The binder in this tutorial covers a patch of helix and neighbouring loop on an AsnC/Lrp ligand binding domain-containing transcription regulator from Chloroflexota, possibly one domain of a larger protein. The patch mixes nonpolar, polar and charged side chains. All structures and binding effects here are computed, and none is measured.

Target sequence: MKAHVLVKTQKMETANVVEVMRRVKGVVVADLTFGSYDAIAIVEAEDLNAPGRAIIREIRTLSGILDTITCLAVGATTPAGSR

Starting nanobody: EVQLLESGGGLVQAGDSLRLSCAASGRTSGIYIMGWFRQAPGKEREFVAAINWRDGSTYYADSVKGRFTISRDNAKNTVYLQMNSLKPEDTAIYYCAATFLRNEDYVGRSDRYHYWGQGTQVTVSS

Modelled complex:
Amino acid sequence: MKAHVLVKTQKMETANVVEVMRRVKGVVVADLTFGSYDAIAIVEAEDLNAPGRAIIREIRTLSGILDTITCLAVGATTPAGSR
Amino acid sequence: EVQLLESGGGLVQAGDSLRLSCAASGRTSGIYIMGWFRQAPGKEREFVAAINWRDGSTYYADSVKGRFTISRDNAKNTVYLQMNSLKPEDTAIYYCAATFLRNEDYVGRSDRYHYWGQGTQVTVSS
């Protein structure tokens, strides 16, 4: 299960935030971005209920982060059996 | 990026005192809590003490309360661990660690610390 976490950082803290996010267990990618958000993290967890929410909560509580938006990666996966 | 450098370890006798230092450098503005962990051979890394970087609140493992004191020198970006009444069971590699996580409920959790020093050996002989 993947989630994309879009991150707004305090001014001049983006590089430090990106580096710290890479050190969070379950974060497989963290990069700087340009646009409405300053950085992105990709979170992989077996389950986006308990363990996934814990990783996303850790990201939200890091110093230098002002705000996050979490987008679950639902992709083009067809529901199993269509039932 | 944050770098942590421990110093002050060594060989002492039971009952002696030792003071460890951990100097933080780099982009330290994001540090929320600085802590000390230790790991004896064949054991898991365990929490020793921590200090909140902003308000100075301190936290101790039960095994060291009353013997160890953590402190911070704000001007030097350095934390200290004063270890008094040392015992052979205090023998371990002592690691300095820093967390950006703004949640004191997890101060004793090593998996919540983002930066680690290389460690300094403390050996207490009887």
């Amino acid at each position: 299960m993947k989630a994309h976490v879009l991150v707004k950082t305090q001014k001049m803290e983006t590089a430090n935030v990106v580096e710290v996010m890479r050190r969070v267990k379950g974060v497989v990618v963290a990069d700087l971005t340009f646009g409405s958000y300053d950085a992105i993290a990709i979170v992989e967890a077996e389950d986006l209920n308990a363990p996934g929410r814990a990783i996303i909560r850790e990201i939200r509580t890091l110093s230098g982060i002002l705000d996050t938006i979490t987008c679950l990666a639902v992709g083009a996966t067809t529901p199993a059996g269509s039932r | 990026e944050v770098q942590l450098l421990e110093s002050g370890g060594g060989l002492v006798q039971a009952g002696d005192s030792l003071r460890l230092s951990c100097a933080a450098s780099g982009r330290t503005s994001g540090i929320y809590i600085m802590g000390w962990f230790r790991q004896a051979p064949g054991k898991e890394r365990e929490f020793v003490a921590a200090i909140n970087w902003r308000d100075g609140s301190t936290y101790y493992a039960d095994s060291v309360k009353g013997r160890f004191t953590i402190s911070r020198d704000n001007a030097k970006n350095t934390v200290y661990l004063q270890m008094n009444s040392l015992k052979p069971e205090d023998t371990a590699i002592y690691y300095c660690a820093a967390t950006f996580l703004r949640n004191e409920d997890y101060v004793g959790r090593s998996d919540r610390y983002h930066y680690w020093g290389q460690g300094t050996q403390v050996t207490v002989s009887s």

Numbering runs sequentially along each chain, without an antibody scheme. The nanobody's CDR1 loop meets the target around E13, N16 and S63, while its CDR3 loop reaches from target N16, V20 and R23 to E58, T61 and S63. Each design mutates the parent sequence, meaning the best nanobody so far, and is compared with it.

## Design 1

Problem: What does G30H/F100Q, spanning CDR1 and CDR3, do to the starting nanobody?

Solution: Predicted affinity is much lower, and no reliable binding pose emerges. In the parent, G30 and F100 both hydrogen-bond to target S63 through their backbones, and F100 lies against target N16, V20 and S63. Glutamine may cover the nonpolar V20 poorly, but either mutation could be responsible.

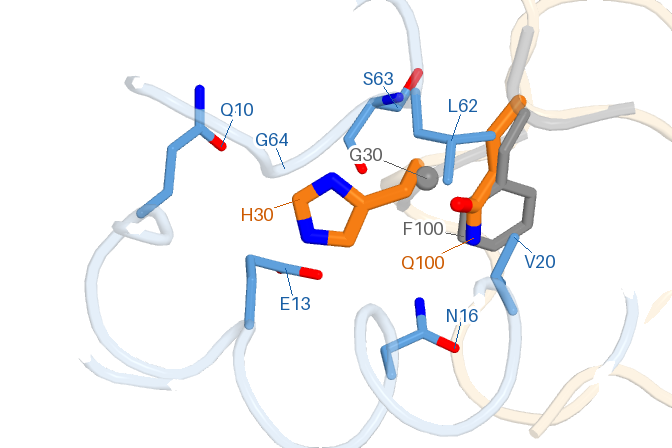
G30H/F100Q laid onto the parent's pose near target N16, V20 and S63, with old side chains gray, new ones orange and target residues blue. Throughout, dashed lines are the polar contacts of just the one model drawn; the text counts only contacts that most of the models share.

## Design 2

Problem: How does F100V/L101R/R102E, three neighbouring mutations in CDR3, fare?

Solution: It gives far lower predicted affinity and no dependable pose. The parent's L101 rests on target E58, and its R102 hydrogen-bonds to the backbone of target T61. Shrinking a ring, adding a charge and reversing another all alter one short stretch, so the cause cannot be singled out.

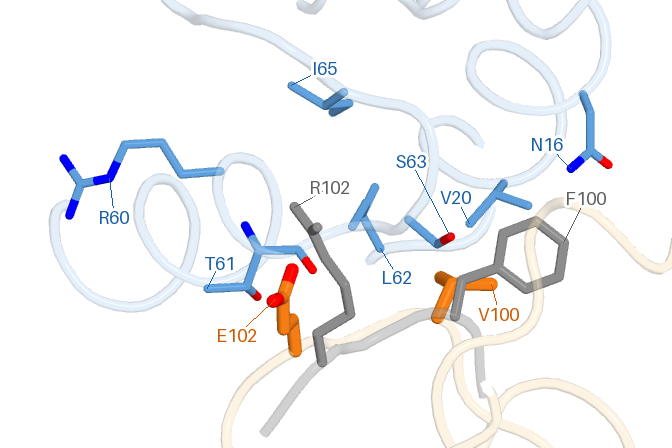
F100V and R102E near target V20, T61 and S63.

## Design 3

Problem: What follows from H114F alone, late in CDR3?

Solution: Predicted affinity falls steeply, and the model cannot place the binder with confidence. H114 sits against target V20 and R23, with a backbone hydrogen bond to R23 and another bond to target E58. Phenylalanine's ring is larger and cannot hydrogen-bond, which suggests that histidine's size or polarity suits this charged neighbourhood.

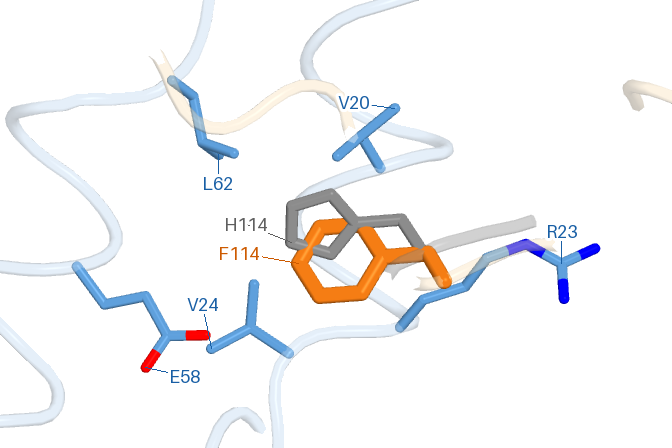
H114F beside target V20, R23 and E58.

## Design 4

Problem: What happens when R102K/R112K turns two CDR3 arginines into lysines?

Solution: Predicted affinity is higher, and this becomes the parent sequence. K112 keeps the salt bridge to target E58. K102 keeps the backbone-to-backbone bond with target T61 and the contact with target S63, but loses arginine's additional bond to the T61 backbone. These contacts do not explain the gain.

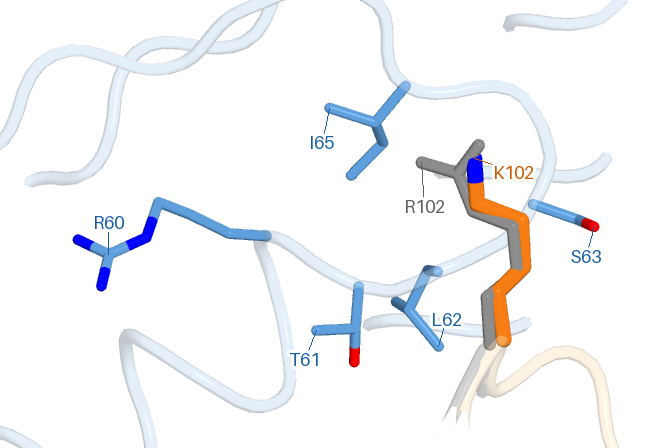
R102K beside target T61, L62 and S63.

## Design 5

Problem: What is the effect of F100P/H114F in CDR3?

Solution: The result is much lower predicted affinity, with no trustworthy pose. The parent's F100 pairs its backbone with that of target S63, and proline, which restricts the backbone and lacks an amide hydrogen, could disturb this. However, H114F was already damaging alone in the earlier parent and may be sufficient.

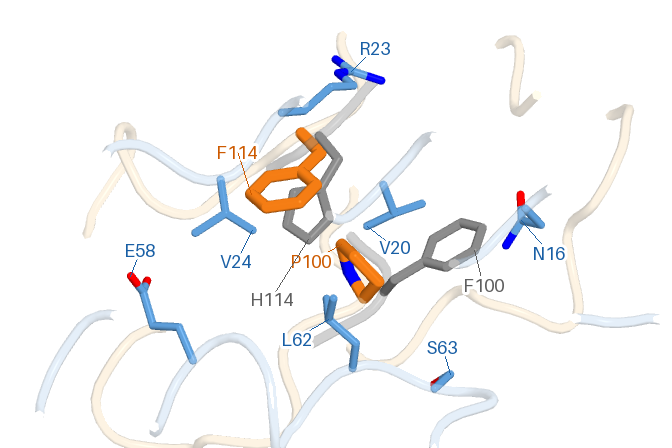
F100P/H114F near target V20, R23 and S63.

## Design 6

Problem: How does S29G/G30L/L101F, touching both loops, compare with the parent?

Solution: Predicted affinity rises, and all three mutations carry forward. L30 keeps glycine's backbone bond to target S63 and adds a side chain that nestles against target E13, N16, S63 and G64. F101 still touches target E58 and L62, and trades T61 for V24. The binder's Y106 now leans on and hydrogen-bonds to target E58.

Meanwhile, G29 gives up serine's bond to target E13, and the binder's F100 no longer packs against target S63. The added nonpolar coverage plausibly outweighs these losses, though this design alone cannot divide the credit.

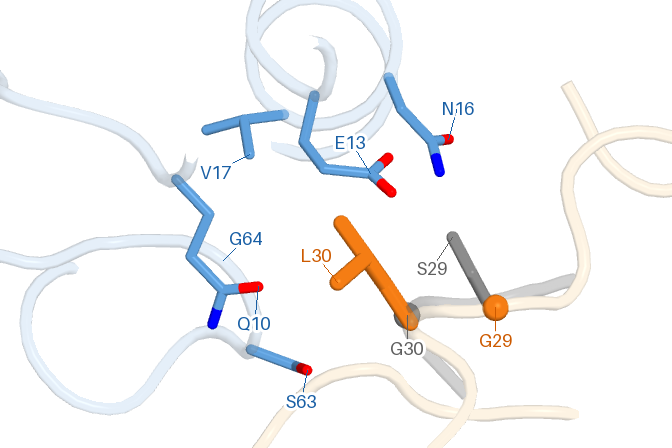
S29G and G30L near target E13, N16, S63 and G64.

## Design 7

Problem: Where does F100Y/Y106F/Y115R, all in CDR3, leave the binder?

Solution: Predicted affinity is far lower, and the pose is uncertain. Y106F removes the hydroxyl available to bond with target E58, while F100Y adds one to the ring covering target N16 and V20. Y115R puts a positive charge where tyrosine lay against target V20 and the positive R23. Any of these could contribute.

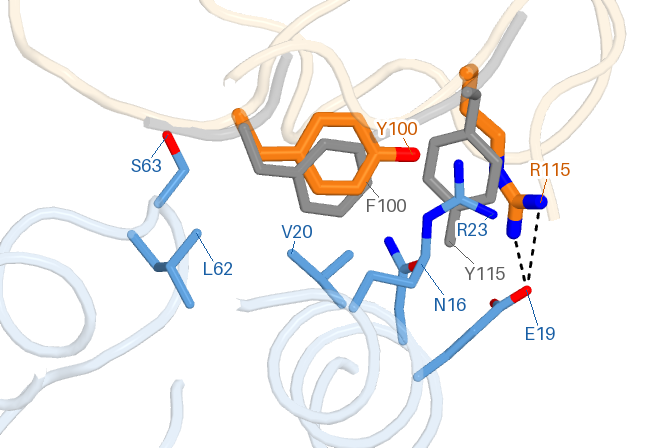
F100Y and Y115R near target N16, V20 and R23.

## Design 8

Problem: What comes of R27Y/F101L/Y115M, one mutation in CDR1 and two in CDR3?

Solution: The design has lower predicted affinity. Y27 loses arginine's backbone bond to target N16, although it gains a bond to target E19 and touches N16, E19 and V20. L101 swaps target V24 for T61, and M115 keeps target R23 but loses V20. Other binder residues lose contacts too: L30 with G64, F100 with N16, and Y106 its bond to E58. The new contacts apparently fail to compensate.

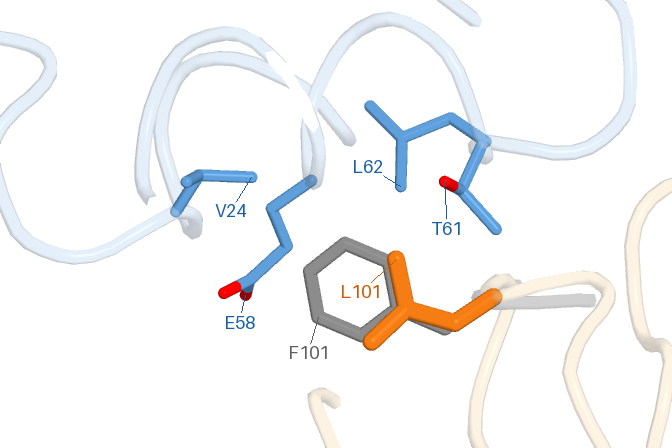
F101L among target V24, E58, T61 and L62.

## Design 9

Problem: How does the binder respond to R27G/F100H/F101Y, again in both loops?

Solution: Predicted affinity goes down. G27 has no stable contact, whereas arginine engaged target N16. H100 holds on to target V20 and the S63 backbone, adding another bond to S63, but leaves N16. Y101 bonds to target E58 and touches T61 in place of V24, and the binder's Y115 slips off target V20. The extra hydrogen bonds seem not to repay the lost contacts.

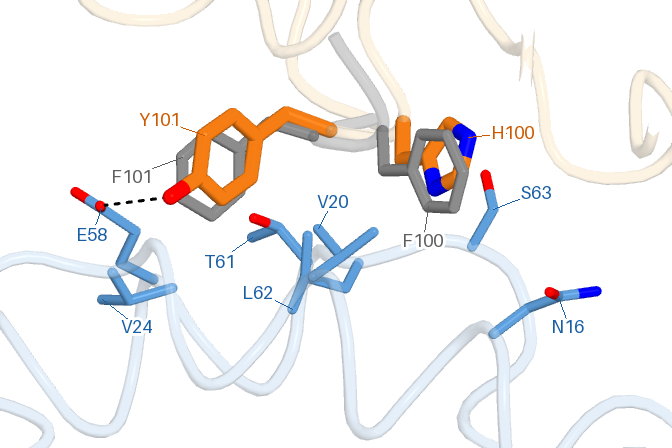
F100H and F101Y near target V20, V24, E58 and S63.

## Design 10

Problem: What does F100D/K102Q/K112N do within CDR3?

Solution: Predicted affinity drops sharply, and no convincing pose is found. Aspartate brings a charge to where F100 covered target V20, and glutamine replaces the lysine lying along target T61 and S63. Asparagine cannot form K112's salt bridge with target E58. The net shift toward negative charge may also be unfavorable near that glutamate.

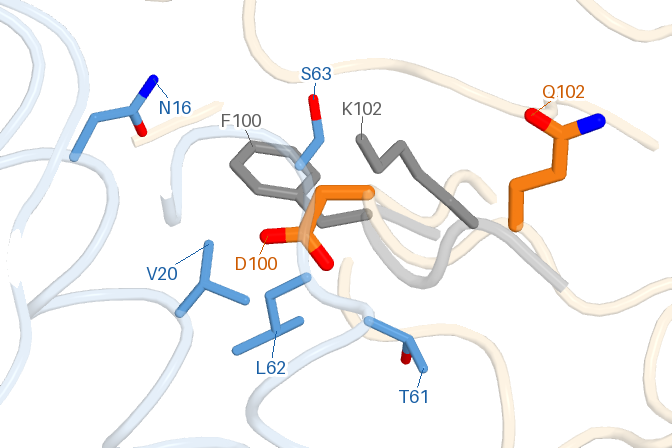
F100D and K102Q laid onto the parent's pose near target V20, T61 and S63.

## Design 11

Problem: What does F101L, in CDR3, do by itself?

Solution: Predicted affinity is lower. Leucine touches target E58, T61 and L62 but misses V24, and the binder's Y106 loses both its bond and its packing with target E58. This isolates a preference for phenylalanine over leucine, probably because the larger ring reaches V24 and helps position Y106.

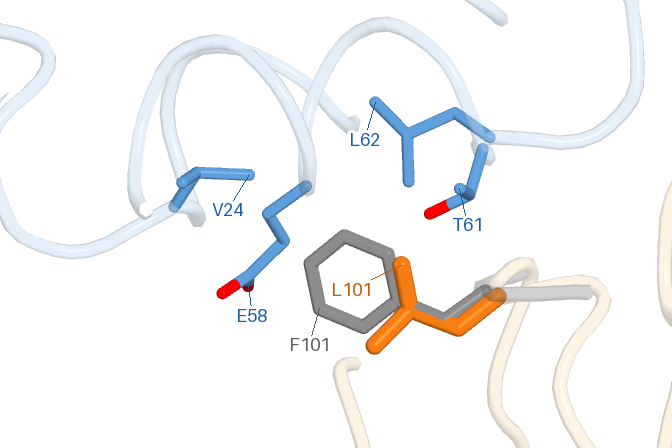
F101L beside target V24, E58 and L62.

## Design 12

Problem: How does the CDR3 pair F100I/Y106S perform?

Solution: Much lower affinity is predicted, without a credible pose. Isoleucine is nonpolar but lacks the flat ring that covered target N16 and V20. Serine retains a hydroxyl but may be too short to reach target E58 as Y106 did. Their effects cannot be separated.

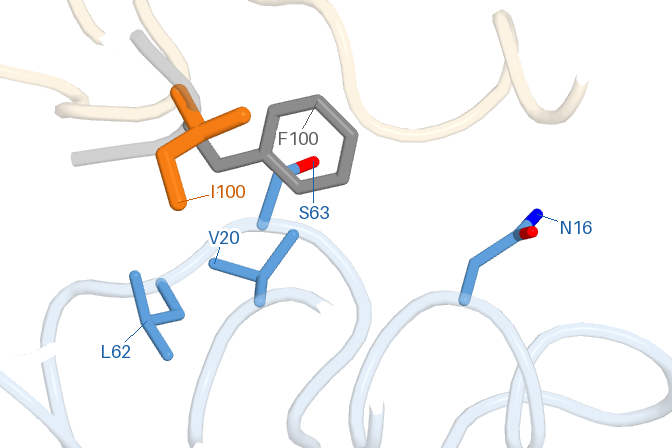
F100I near target N16, V20 and S63.

## Design 13

Problem: What is the result of Y115V, at the end of CDR3?

Solution: Predicted affinity is far below the parent's. Tyrosine lay against target V20 and R23, whereas valine only grazes R23. The binder's R27 also loses its backbone bond to target N16, and F100 its packing there. A short side chain here seems to loosen the fit along the helix.

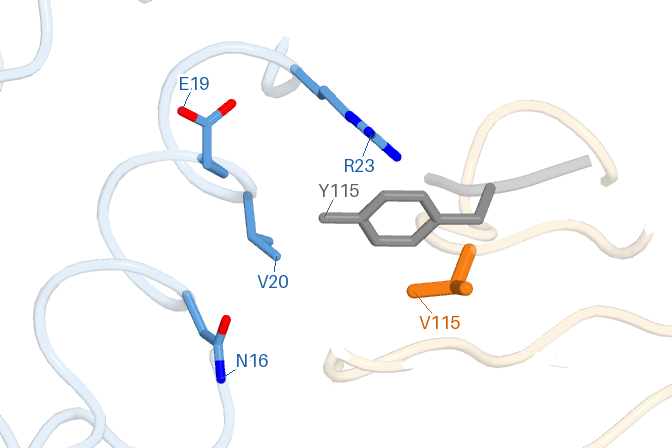
Y115V near target V20 and R23.

## Design 14

Problem: What happens with L30F, in CDR1?

Solution: A large fall in predicted affinity follows. F30 retains the contacts with target E13, S63 and G64, but touches Q10 in place of N16. The binder's R27 loses its backbone bond to target N16, gaining a salt bridge to E13 and a bond to the M12 backbone. The bulkier ring may shift CDR1 away from N16, at a cost that the new bonds do not offset.

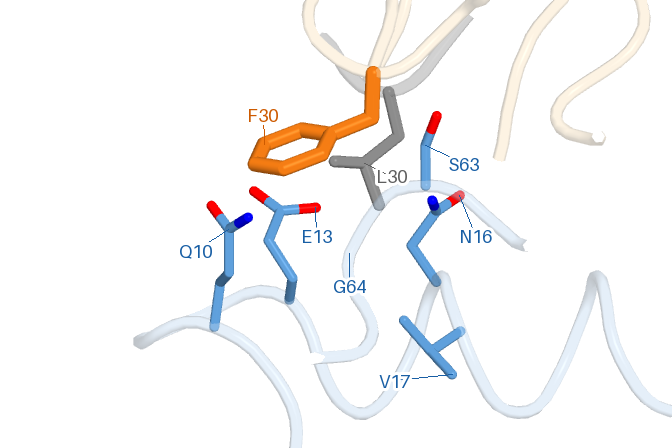
L30F among target Q10, E13, N16 and S63.

## Design 15

Problem: What does L30H/F101E/H114Q yield across the two loops?

Solution: Predicted affinity is much lower, and the binder has no well-defined pose. Histidine puts a polar ring where L30 fitted between target N16 and S63. E101 brings a negative charge to the site by target V24, L62 and the negative E58. Q114 removes the ring against target V20 and R23. Each is a plausible cause.

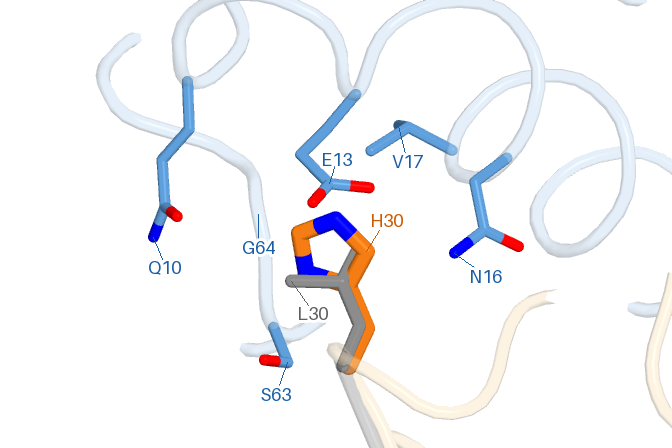
L30H laid onto the parent's pose near target E13, N16 and S63.

## Design 16

Problem: What is the effect of G29S, which restores the starting residue in CDR1?

Solution: Predicted affinity is higher, making this the parent sequence. Serine regains the hydrogen bond to target E13 that glycine lacked, a likely source of the gain, although the binder's Y115 loses contact with target V20. Design 6 therefore probably improved despite S29G.

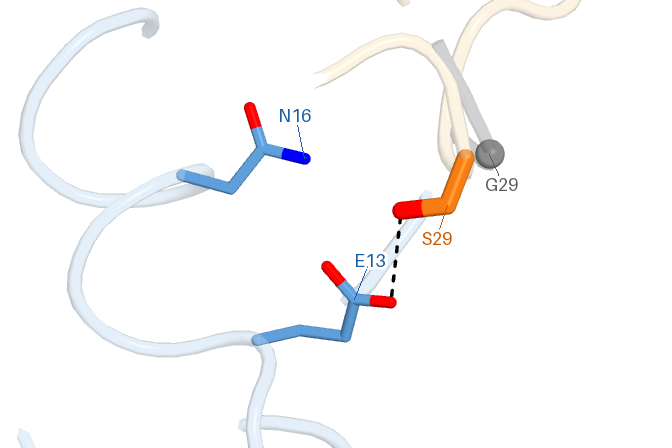
G29S beside target E13 and N16.

## Design 17

Problem: How does Y115W, in CDR3, fare?

Solution: It leads to far lower predicted affinity and no reliable pose. The parent's Y115 rests on target R23, and tryptophan's larger ring system may not fit there. Since valine also fared poorly, this site appears sensitive to size and shape.

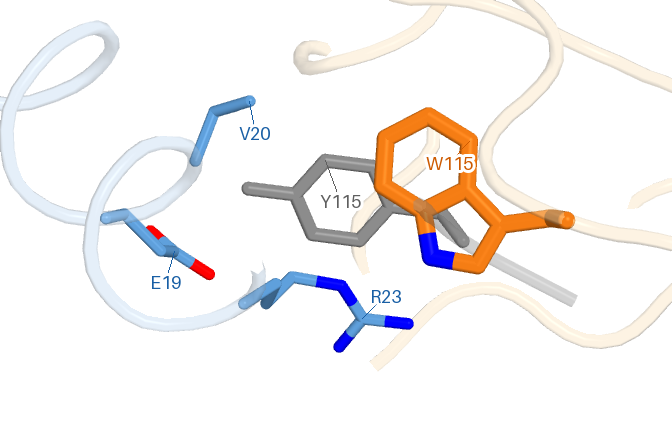
Y115W near target E19, V20 and R23.

## What the predictions favor

The best nanobody is design 16, which carries G30L/L101F/R102K/R112K relative to the start. Its predicted affinity is much higher than the starting nanobody's, and its modelled interface is moderately confident.

Final sequence: EVQLLESGGGLVQAGDSLRLSCAASGRTSLIYIMGWFRQAPGKEREFVAAINWRDGSTYYADSVKGRFTISRDNAKNTVYLQMNSLKPEDTAIYYCAATFFKNEDYVGRSDKYHYWGQGTQVTVSS

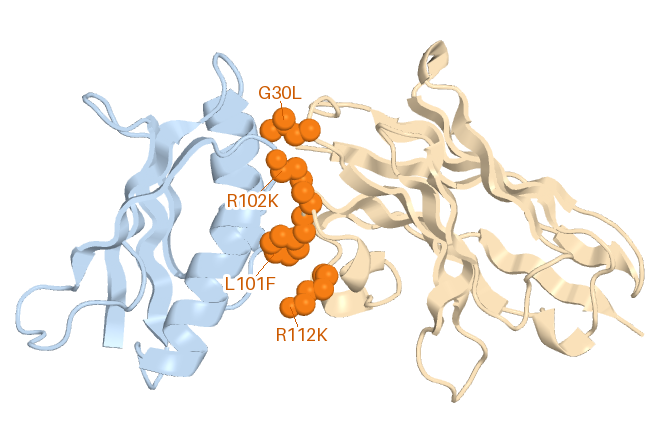
The final complex, with the target pale blue, the binder pale orange and side chains that differ from the start as orange spheres.

In CDR1, the predictions favor serine at 29 to hydrogen-bond with target E13, and leucine at 30 to fit among target E13, N16, S63 and G64. Keeping the binder's R27 backbone bonded to target N16 also appears helpful.

In CDR3, they favor phenylalanine at 101 against target V24, E58 and L62, with Y106 and K112 supplying a hydrogen bond and a salt bridge to E58. Lysines at 102 and 112 are preferred to arginines as a pair, with K102 pairing its backbone with target T61. Histidine at 114 and tyrosine at 115 suit the surface around target R23. F100 covers target N16 and V20 and bonds to the S63 backbone; every design replacing it has lower predicted affinity, though none changes it alone.

The clearest substitutions to avoid, each tested singly, are glycine at 29, phenylalanine at 30 or 114, leucine at 101, and valine or tryptophan at 115. Overall, the predictions favor closely fitting side chains at these sites, and extra bulk or extra hydrogen bonds are no substitute for that fit.